# Tuning a minibinder against a peptidoglycan binding-like protein

The target is a peptidoglycan binding-like domain-containing protein from an Actinomycetota bacterium: MLYLTSPNFRGDDVTQLQSLLSRLGFDCGRVDGIFGPLLAHAISEFQKNAGVSIDGICSTDTVAALERLSSQTGEGPGISSLRDTERFRTTGDERKLRRVVVGQFGGLSGVARLISRALRDAHEIVMLVDEPDVAAHVLAANHFQADTYIGLEAHAESECTIAFYAVPGFSSAGGELLSNAIADALRAVLPQLTVNCVGMRLPILRETRMPAVMCSLGPFDVITQHGPEVAEAIAAALALD

The starting design is a 77-residue minibinder: MEREELKRELRRILDRIEQRANQFHKEFHRELSRFMEDNPGGDEELLKEAREFFLKFNSLRFKTLFAIDNLRDEIAQ

Modelled complex:
Amino acid sequence: MLYLTSPNFRGDDVTQLQSLLSRLGFDCGRVDGIFGPLLAHAISEFQKNAGVSIDGICSTDTVAALERLSSQTGEGPGISSLRDTERFRTTGDERKLRRVVVGQFGGLSGVARLISRALRDAHEIVMLVDEPDVAAHVLAANHFQADTYIGLEAHAESECTIAFYAVPGFSSAGGELLSNAIADALRAVLPQLTVNCVGMRLPILRETRMPAVMCSLGPFDVITQHGPEVAEAIAAALALD
Amino acid sequence: MEREELKRELRRILDRIEQRANQFHKEFHRELSRFMEDNPGGDEELLKEAREFFLKFNSLRFKTLFAIDNLRDEIAQ
């Protein structure tokens, strides 16, 4: 579910929604991946035309109506499609060097540096953000024009959670694929870890403009004792994109 | 109408709680980091306990944010 809030929703799913509404003739303003008042108004106008509840909220009913009308036009994928997010990375034979932000919120600076080193060795362009402030990470990732954001935080729990952006009716397909790849890689190198993937609305996932994950890693002593193995697994998962 | 207004108000409350939880996390991390920087040769057991408390707080923050997301989903139904 996407709706007008403060701070505004942002991400690949919002960009897809704006693009789809624009193709259907509804004025969203810029296709900038920001759920602002113009997008809320465009959704209300679409809902009026589609005969669903008029609330400016991109809910399950609104998504279903958008998908029906999209298929009737013969244009593009549905708004939950991964293809729009990945077109710039897989279209044609030309490839840009991938730009990655590795963020850490505290406790995992060593792991973050090891990941950054492994990615640079694989010829990725990497920015490391060591800062507890979510707003600083969002600003850095968006200004860097990162292709991928991966965040790290430590916690006391005995299991790891890899979060990607999701609301009812929408998920960041790039985020979900990346989270699953990271979870699988961590399980392979440290089979004693319990690793779960979960959809969440965390501000770091909501406000970044690229596929993003947040890795909440625990237990702390195990993660830090096996820092090189953890970092190698995460870097390898990112490289497989 | 009254129901839709109540949903809108509850969404605003949840947004404020989320913002405050993240602000508190940022402030706590800042204060603990400053404390540890100011005491570089301090009591290692005390510093370890402070870090463990911060890690437990991160766990609680994550659970709180997850619960907020679940309530947002319920409001939408």
């Amino acid at each position: 579910m996407l709706y007008l809030t403060s701070p505004n929703f942002r991400g690949d799913d919002v960009t897809q929604l704006q693009s789809l509404l624009s193709r259907l003739g509804f004025d969203c303003g810029r296709v900038d991946g920001i759920f602002g008042p113009l997008l809320a108004h465009a959704i209300s106008e679409f809902q009026k035309n589609a005969g669903v509840s008029i609330d400016g909220i991109c809910s399950t009913d609104t998504v279903a109506a958008l998908e029906r009308l999209s298929s009737q036009t013969g244009e593009g994928p549905g708004i939950s499609s991964l293809r729009d997010t990945e077109r710039f990375r897989t279209t044609g034979d030309e490839r840009k060097l991938r730009r990655v932000v590795v963020g850490q919120f505290g406790g995992l600076s060593g792991v973050a540096r090891l990941i950054s080193r492994a990615l640079r060795d694989a010829h990725e362009i990497v920015m490391l953000v060591d800062e507890p402030d979510v707003a600083a990470h969002v600003l850095a990732a968006n200004h860097f024009q990162a292709d991928t954001y991966i965040g790290l935080e430590a916690h006391a729990e005995s299991e790891c959670t890899i979060a990607f952006y999701a609301v009812p009716g929408f998920s960041s397909a790039g985020g979900e694929l990346l989270s699953n790849a990271i979870a699988d890689a961590l399980r392979a190198v440290l089979p004693q870890l319990t690793v779960n993937c979960v959809g969440m609305r965390l501000p770091i996932l909501r406000e970044t403009r690229m596929p993003a994950v947040m890795c909440s890693l625990g237990p702390f002593d195990v993660i830090t004792q096996h820092g090189p193995e953890v970092a190698e697994a995460i870097a390898a998962a990112l490289a497989l994109d | 109408m009254e129901r839709e207004e109540l949903k809108r108000e509850l969404r605003r409350i949840l947004d404020r709680i989320e913002q405050r939880a993240n602000q508190f996390h940022k402030e706590f991390h800042r204060e603990l980091s400053r404390f540890m920087e100011d005491n570089p040769g301090g009591d290692e057991e005390l510093l370890k306990e402070a870090r463990e408390f911060f890690l437990k707080f991160n766990s609680l923050r994550f659970k709180t944010l997850f619960a907020i997301d679940n309530l947002r989903d319920e409001i939408a139904q």

The binder's second helix lies across a hydrophobic patch on the target (Val198, Met200, Leu202), flanked by acidic Glu153 and Glu157 and basic Arg201, and extends to the Ala154–Ala156 loop and Phe220. Its first helix reaches the target's Phe105, Pro132 and Asp133.

All structures and outcomes here are computed, not measured. Each mutant is built on, and compared with, the best design so far, called the reference. Substitutions are always in the binder.

## Arg51Pro/Asn58Ser

This mutant ranks worse, with no reliable binding mode. In the reference, Arg51 rests against the target's Phe220 and Asn58 hydrogen-bonds to the Ala154 backbone. Proline may distort the helix, and serine may be too short for that bond.

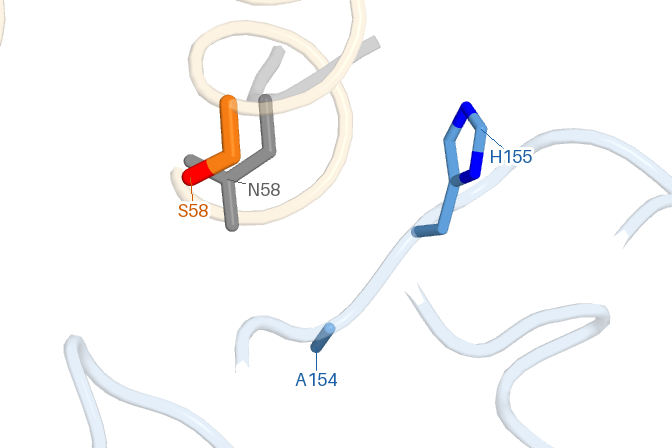
Asn58Ser beside the target's Ala154 and His155, with the old side chain gray, the new one orange and target residues blue. Throughout, dashed lines are the polar contacts of just the one model drawn; a bond that most other predictions lack is treated as absent in the text.

## His29Tyr/Phe62Trp

The pair outperforms in silico and becomes the reference. Phe62 touched the target's Thr161 and Met200; tryptophan also reaches Glu153, Ala163, Leu202, Met214 and Ser216, suggesting that it fills spare room. Tyr29 gives up histidine's hydrogen bond to the target's Phe105 backbone, but keeps Pro132 and adds Gly106. Either substitution could contribute.

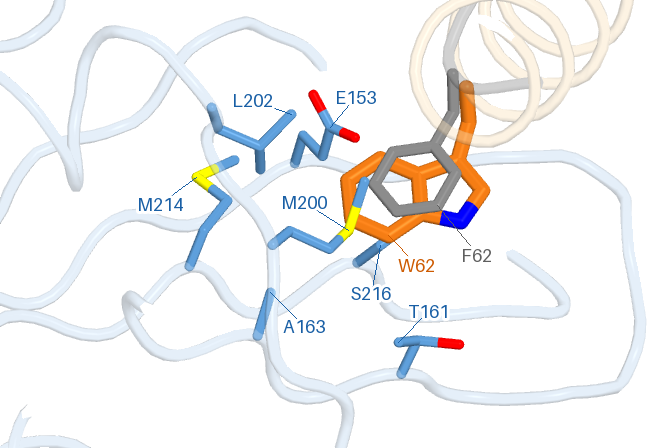
Phe62Trp with the target's Glu153, Thr161, Met200, Leu202 and Met214.

## Lys56Ser/Leu65Ala

The predicted effect is negative. Position 56 only grazes the target's Ala156 with either side chain. Leu65, however, lay against the target's Leu202, which alanine hardly reaches, so lost hydrophobic packing is the likelier cause.

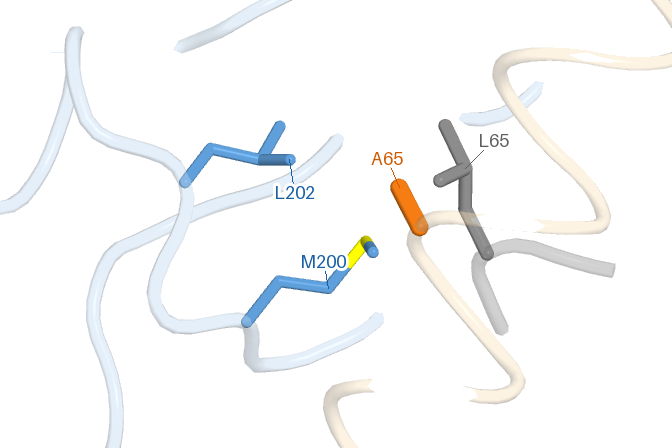
Leu65Ala near the target's Met200 and Leu202.

## Glu18Ile/His25Tyr

This mutant comes out far behind in the prediction and cannot be placed with confidence. Glu18 contacted the target's Pro203, while His25 sat against Phe105 and Pro132 and hydrogen-bonded to the Phe105 backbone. The longer tyrosine may not fit there.

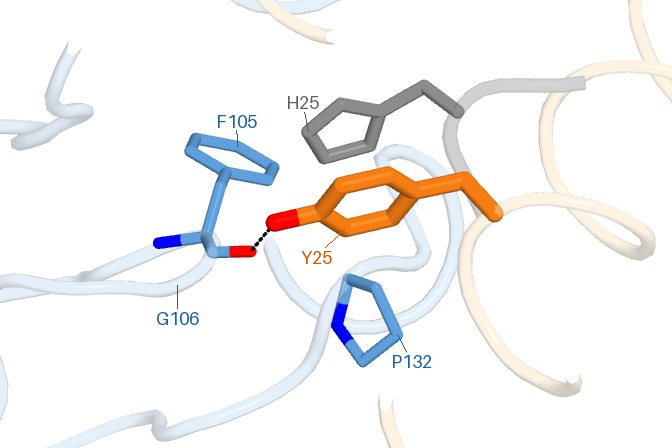
His25Tyr with the target's Phe105, Gly106 and Pro132.

## Lys26Arg/Phe54Ile/Leu55Ile

These substitutions rank far worse, leaving the complex poorly defined. Lys26 formed a salt bridge with the target's Asp133, Phe54 covered Gly106, and Leu55 nestled between the Ala154–Ala156 loop and Phe220. Arginine keeps the charge, so I suspect the adjacent β-branched isoleucines, which change the helix's packing surface.

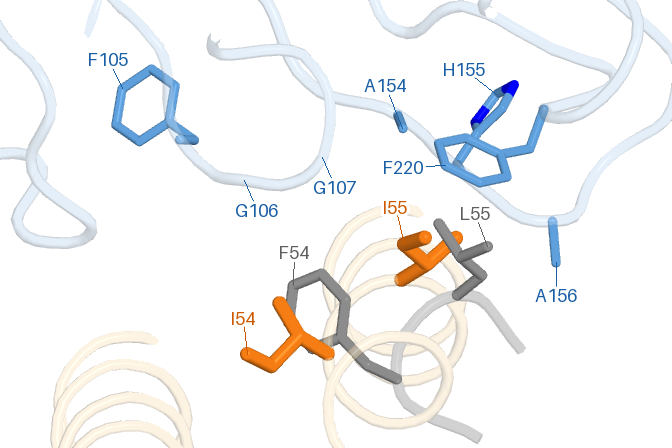
Phe54Ile and Leu55Ile near the target's Gly106, Ala154–Ala156 and Phe220.

## His25Ile/Arg30Trp/Leu55Tyr/Phe66Ala

The mutant underperforms badly in silico, with no convincing placement. It disturbs His25 at the target's Phe105, Arg30's salt bridge to Glu131, Leu55's niche beside Phe220, and Phe66 on Val198 and Met200. The damage cannot be assigned to any one change.

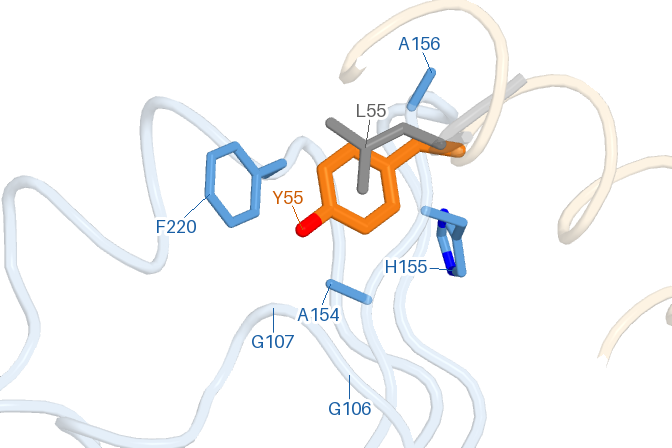
Leu55Tyr beside the target's Ala154–Ala156 and Phe220.

## Tyr29Lys/Arg72Gln

This pair is predicted to diminish binding. Lys29 still touches the target's Gly106 and Pro132, though a flexible chain probably covers them less well than a ring. Gln72 largely loses arginine's packing against the target's Arg201. The binder's Glu18 also leaves Pro203, and its Arg30 loses the salt bridge to Glu131.

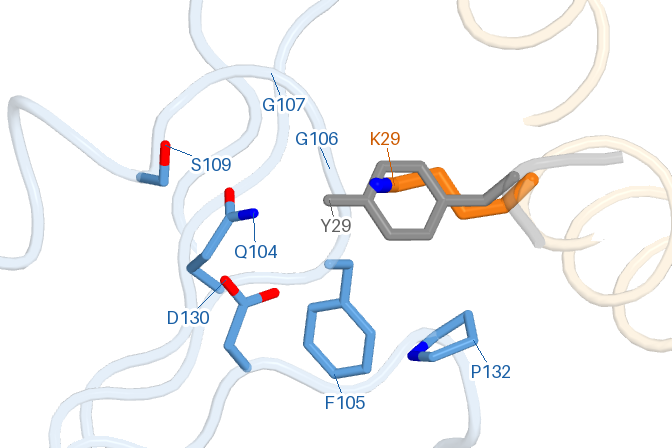
Tyr29Lys with the target's Gln104, Gly106 and Pro132.

## Arg51Glu/Phe54Leu/Lys56Val/Asp73Glu

The predicted effect is strongly negative. Glu51 and Leu54 lose their predecessors' contacts with the target's Phe220 and Gly106, while position 56 remains marginal. Glu73 keeps aspartate's charge but holds neither the target's Pro168 nor the Arg201 salt bridge, so reach may matter here. A new salt bridge from the binder's Asp15 to Arg201 does not appear to compensate.

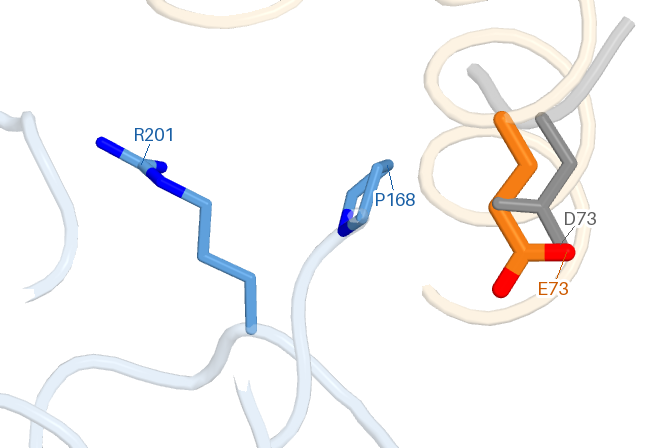
Asp73Glu near the target's Pro168 and Arg201.

## Phe66Leu/Asp69Asn/Ala76Asp

This mutant ranks better and is carried forward. Leu66 keeps the target's Met200 but lets go of Val198. Asn69 gives up aspartate's salt bridge to the target's Arg201 and hydrogen-bonds to the backbone of both Gly199 and Arg201, which suits an amide able to donate and accept. Asp76 pairs with Arg201, where alanine made no lasting contact. Their separate contributions are unresolved.

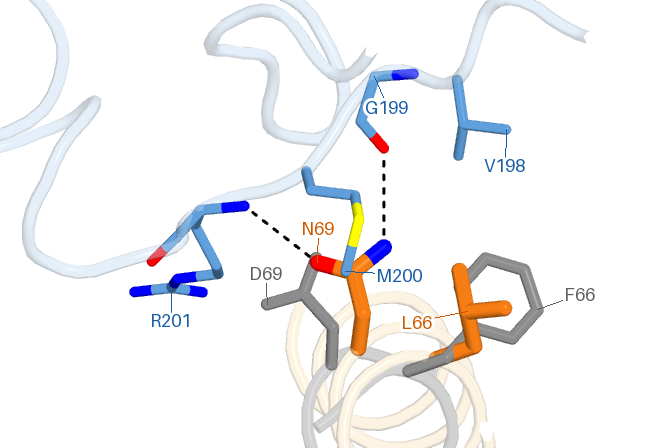
Phe66Leu and Asp69Asn along the target's Val198–Arg201.

## Ser59His/Asn69Trp

The pair comes out far behind in the prediction, without a dependable binding mode. Ser59 hydrogen-bonded to the target's backbone at Ala156 and Glu157, as Asn69 did at Gly199 and Arg201. Both sit close to the target's main chain, where rings probably lack room.

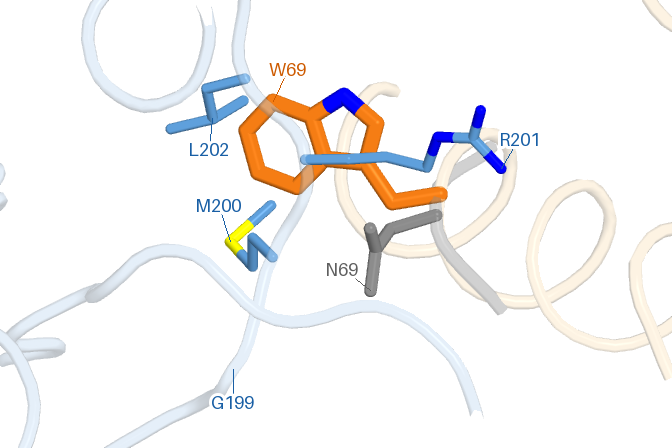
Asn69Trp laid onto the earlier design's pose, with the target's Gly199–Leu202.

## Leu55Ile/Arg61Met

This mutant ranks far worse, and its placement is uncertain. Methionine cannot reproduce Arg61's salt bridge to the target's Glu153, and isoleucine reshapes the side chain facing Ala154–Ala156 and Phe220. Both mutants with Ile55 fare poorly, though neither tests it alone.

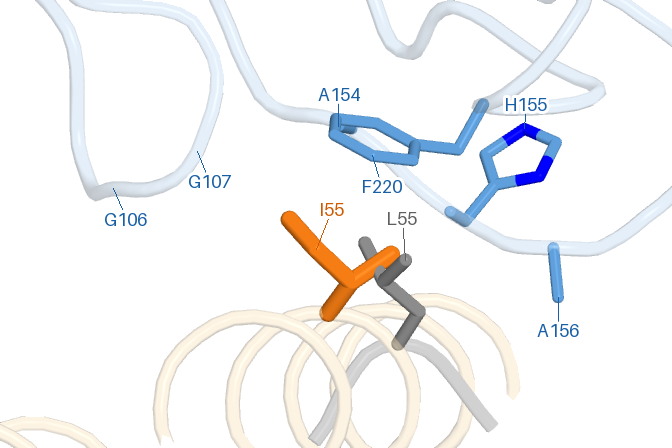
Leu55Ile beside the target's Ala154–Ala156 and Phe220.

## Gln19Asn/Ser59Ala

These substitutions are predicted to boost binding and enter the reference. Neither side chain at 19 engages the target. Ala59 trades serine's hydrogen bonds for packing on the target's His155 while keeping Glu157, so small size may matter more than the hydroxyl. The binder's Arg11 now touches the target's Pro7 and Arg10, while its Leu65–Leu202 contact and Asp76–Arg201 salt bridge lapse. The contacts do not clearly explain the gain.

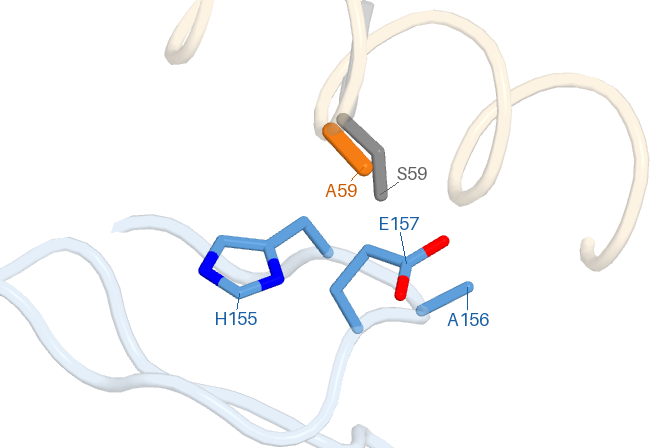
Ser59Ala against the target's His155, Ala156 and Glu157.

## Leu6Ile/Ile13Phe/Leu66Lys/Asp73Asn

The mutant comes out ahead in the prediction and becomes the reference. Positions 6 and 13 stay off the interface. Leu66 by now lay on the target's Val198 and Met200; lysine instead forms a salt bridge with Glu159 and a hydrogen bond with Thr161. Asn73 retains the contact with the target's Pro168. Lys66 is the most plausible contributor, though it is not isolated.

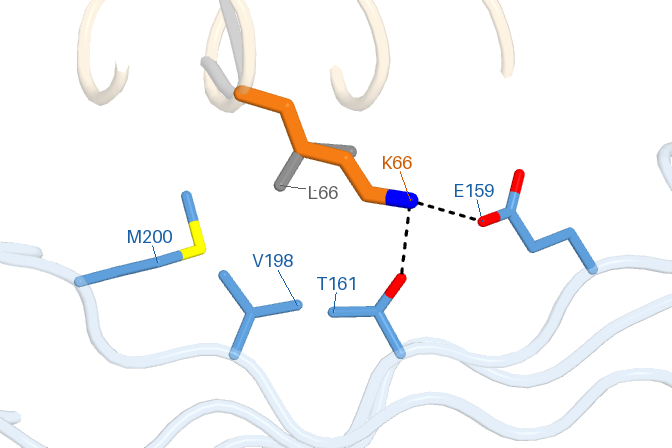
Leu66Lys with the target's Glu159, Thr161, Val198 and Met200.

## Asp15Ser/Leu55Thr/Lys63Leu

This combination underperforms in silico. Ser15 loses aspartate's salt bridge to the target's Arg201, and Leu63 loses lysine's faint contact with Glu157. The smaller Thr55 keeps the target's His155, Ala156 and Phe220 but misses Ala154. The binder's Arg51 also leaves Phe220, and its Tyr29 loses a hydrogen bond to Gln104. Together these losses apparently outweigh restored packing on the target's Leu202 and Pro203.

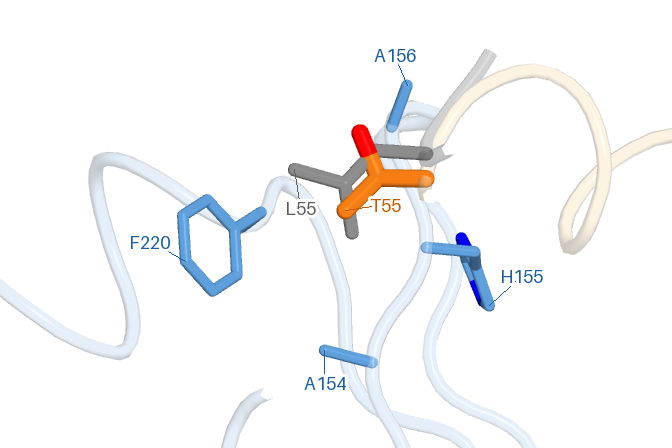
Leu55Thr with the target's Ala154–Ala156 and Phe220.

## Lys26Tyr/Lys66His

The predicted effect is large and negative. Tyr26 still lies against the target's Pro132 and Asp133, and His66 still hydrogen-bonds to Thr161, but the lysines' salt bridges to Asp133 and Glu159 are gone. The binder's His25, Tyr29 and Arg30 also lose interactions with Phe105, Gln104 and Glu131, respectively. Positive charge opposite these acidic residues seems to matter.

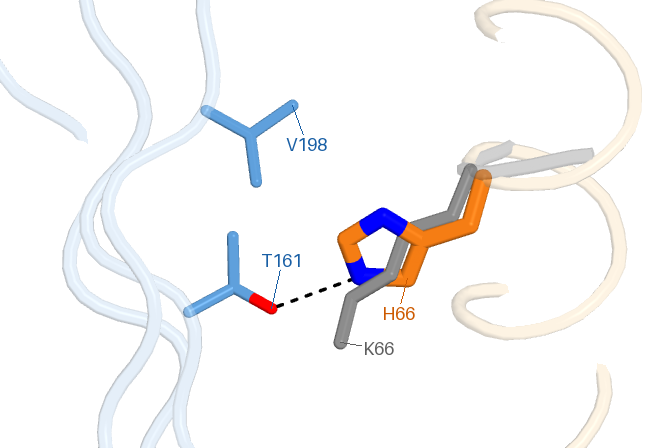
Lys66His with the target's Thr161 and Val198, the old binder laid onto the new pose.

## The final design

The best design ranks far better than the start and has a confidently predicted interface. It carries Leu6Ile/Ile13Phe/Gln19Asn/His29Tyr/Ser59Ala/Phe62Trp/Phe66Lys/Asp69Asn/Asp73Asn/Ala76Asp.

Its sequence is: MEREEIKRELRRFLDRIENRANQFHKEFYRELSRFMEDNPGGDEELLKEAREFFLKFNALRWKTLKAINNLRNEIDQ

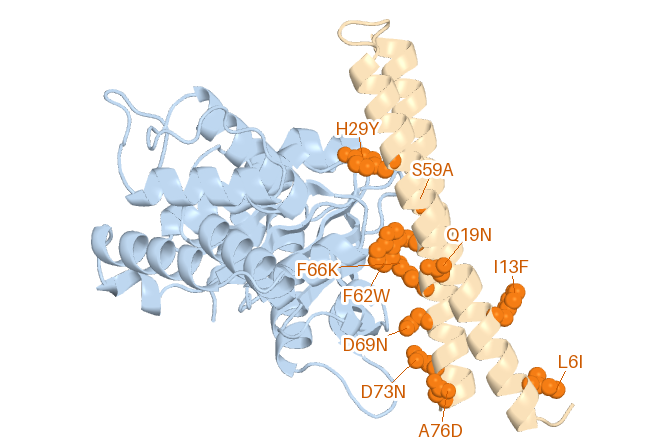
The final complex, with the target pale blue, the binder pale orange and side chains that differ from the start as orange spheres.

## What this target wants

With the caveat that no substitution is tested alone, the predictions favor a second helix anchored by tryptophan at 62, against the target's Met200, Leu202 and Met214, and leucine at 55, beside Phe220. They favor a small side chain at 59, and asparagines at 58 and 69 to hydrogen-bond with the target's backbone. On the first helix, histidine at 25 and tyrosine at 29 suit the target's Phe105 and Pro132.

Around these, the predictions favor complementary charge: binder Lys26, Arg30, Arg61 and Lys66 face the target's Asp133, Glu131, Glu153 and Glu159, and binder Asp15 faces Arg201. They disfavor mutants that remove those charges, put rings at 59 and 69, replace Arg51, Phe54 or Leu55, or trim Leu65.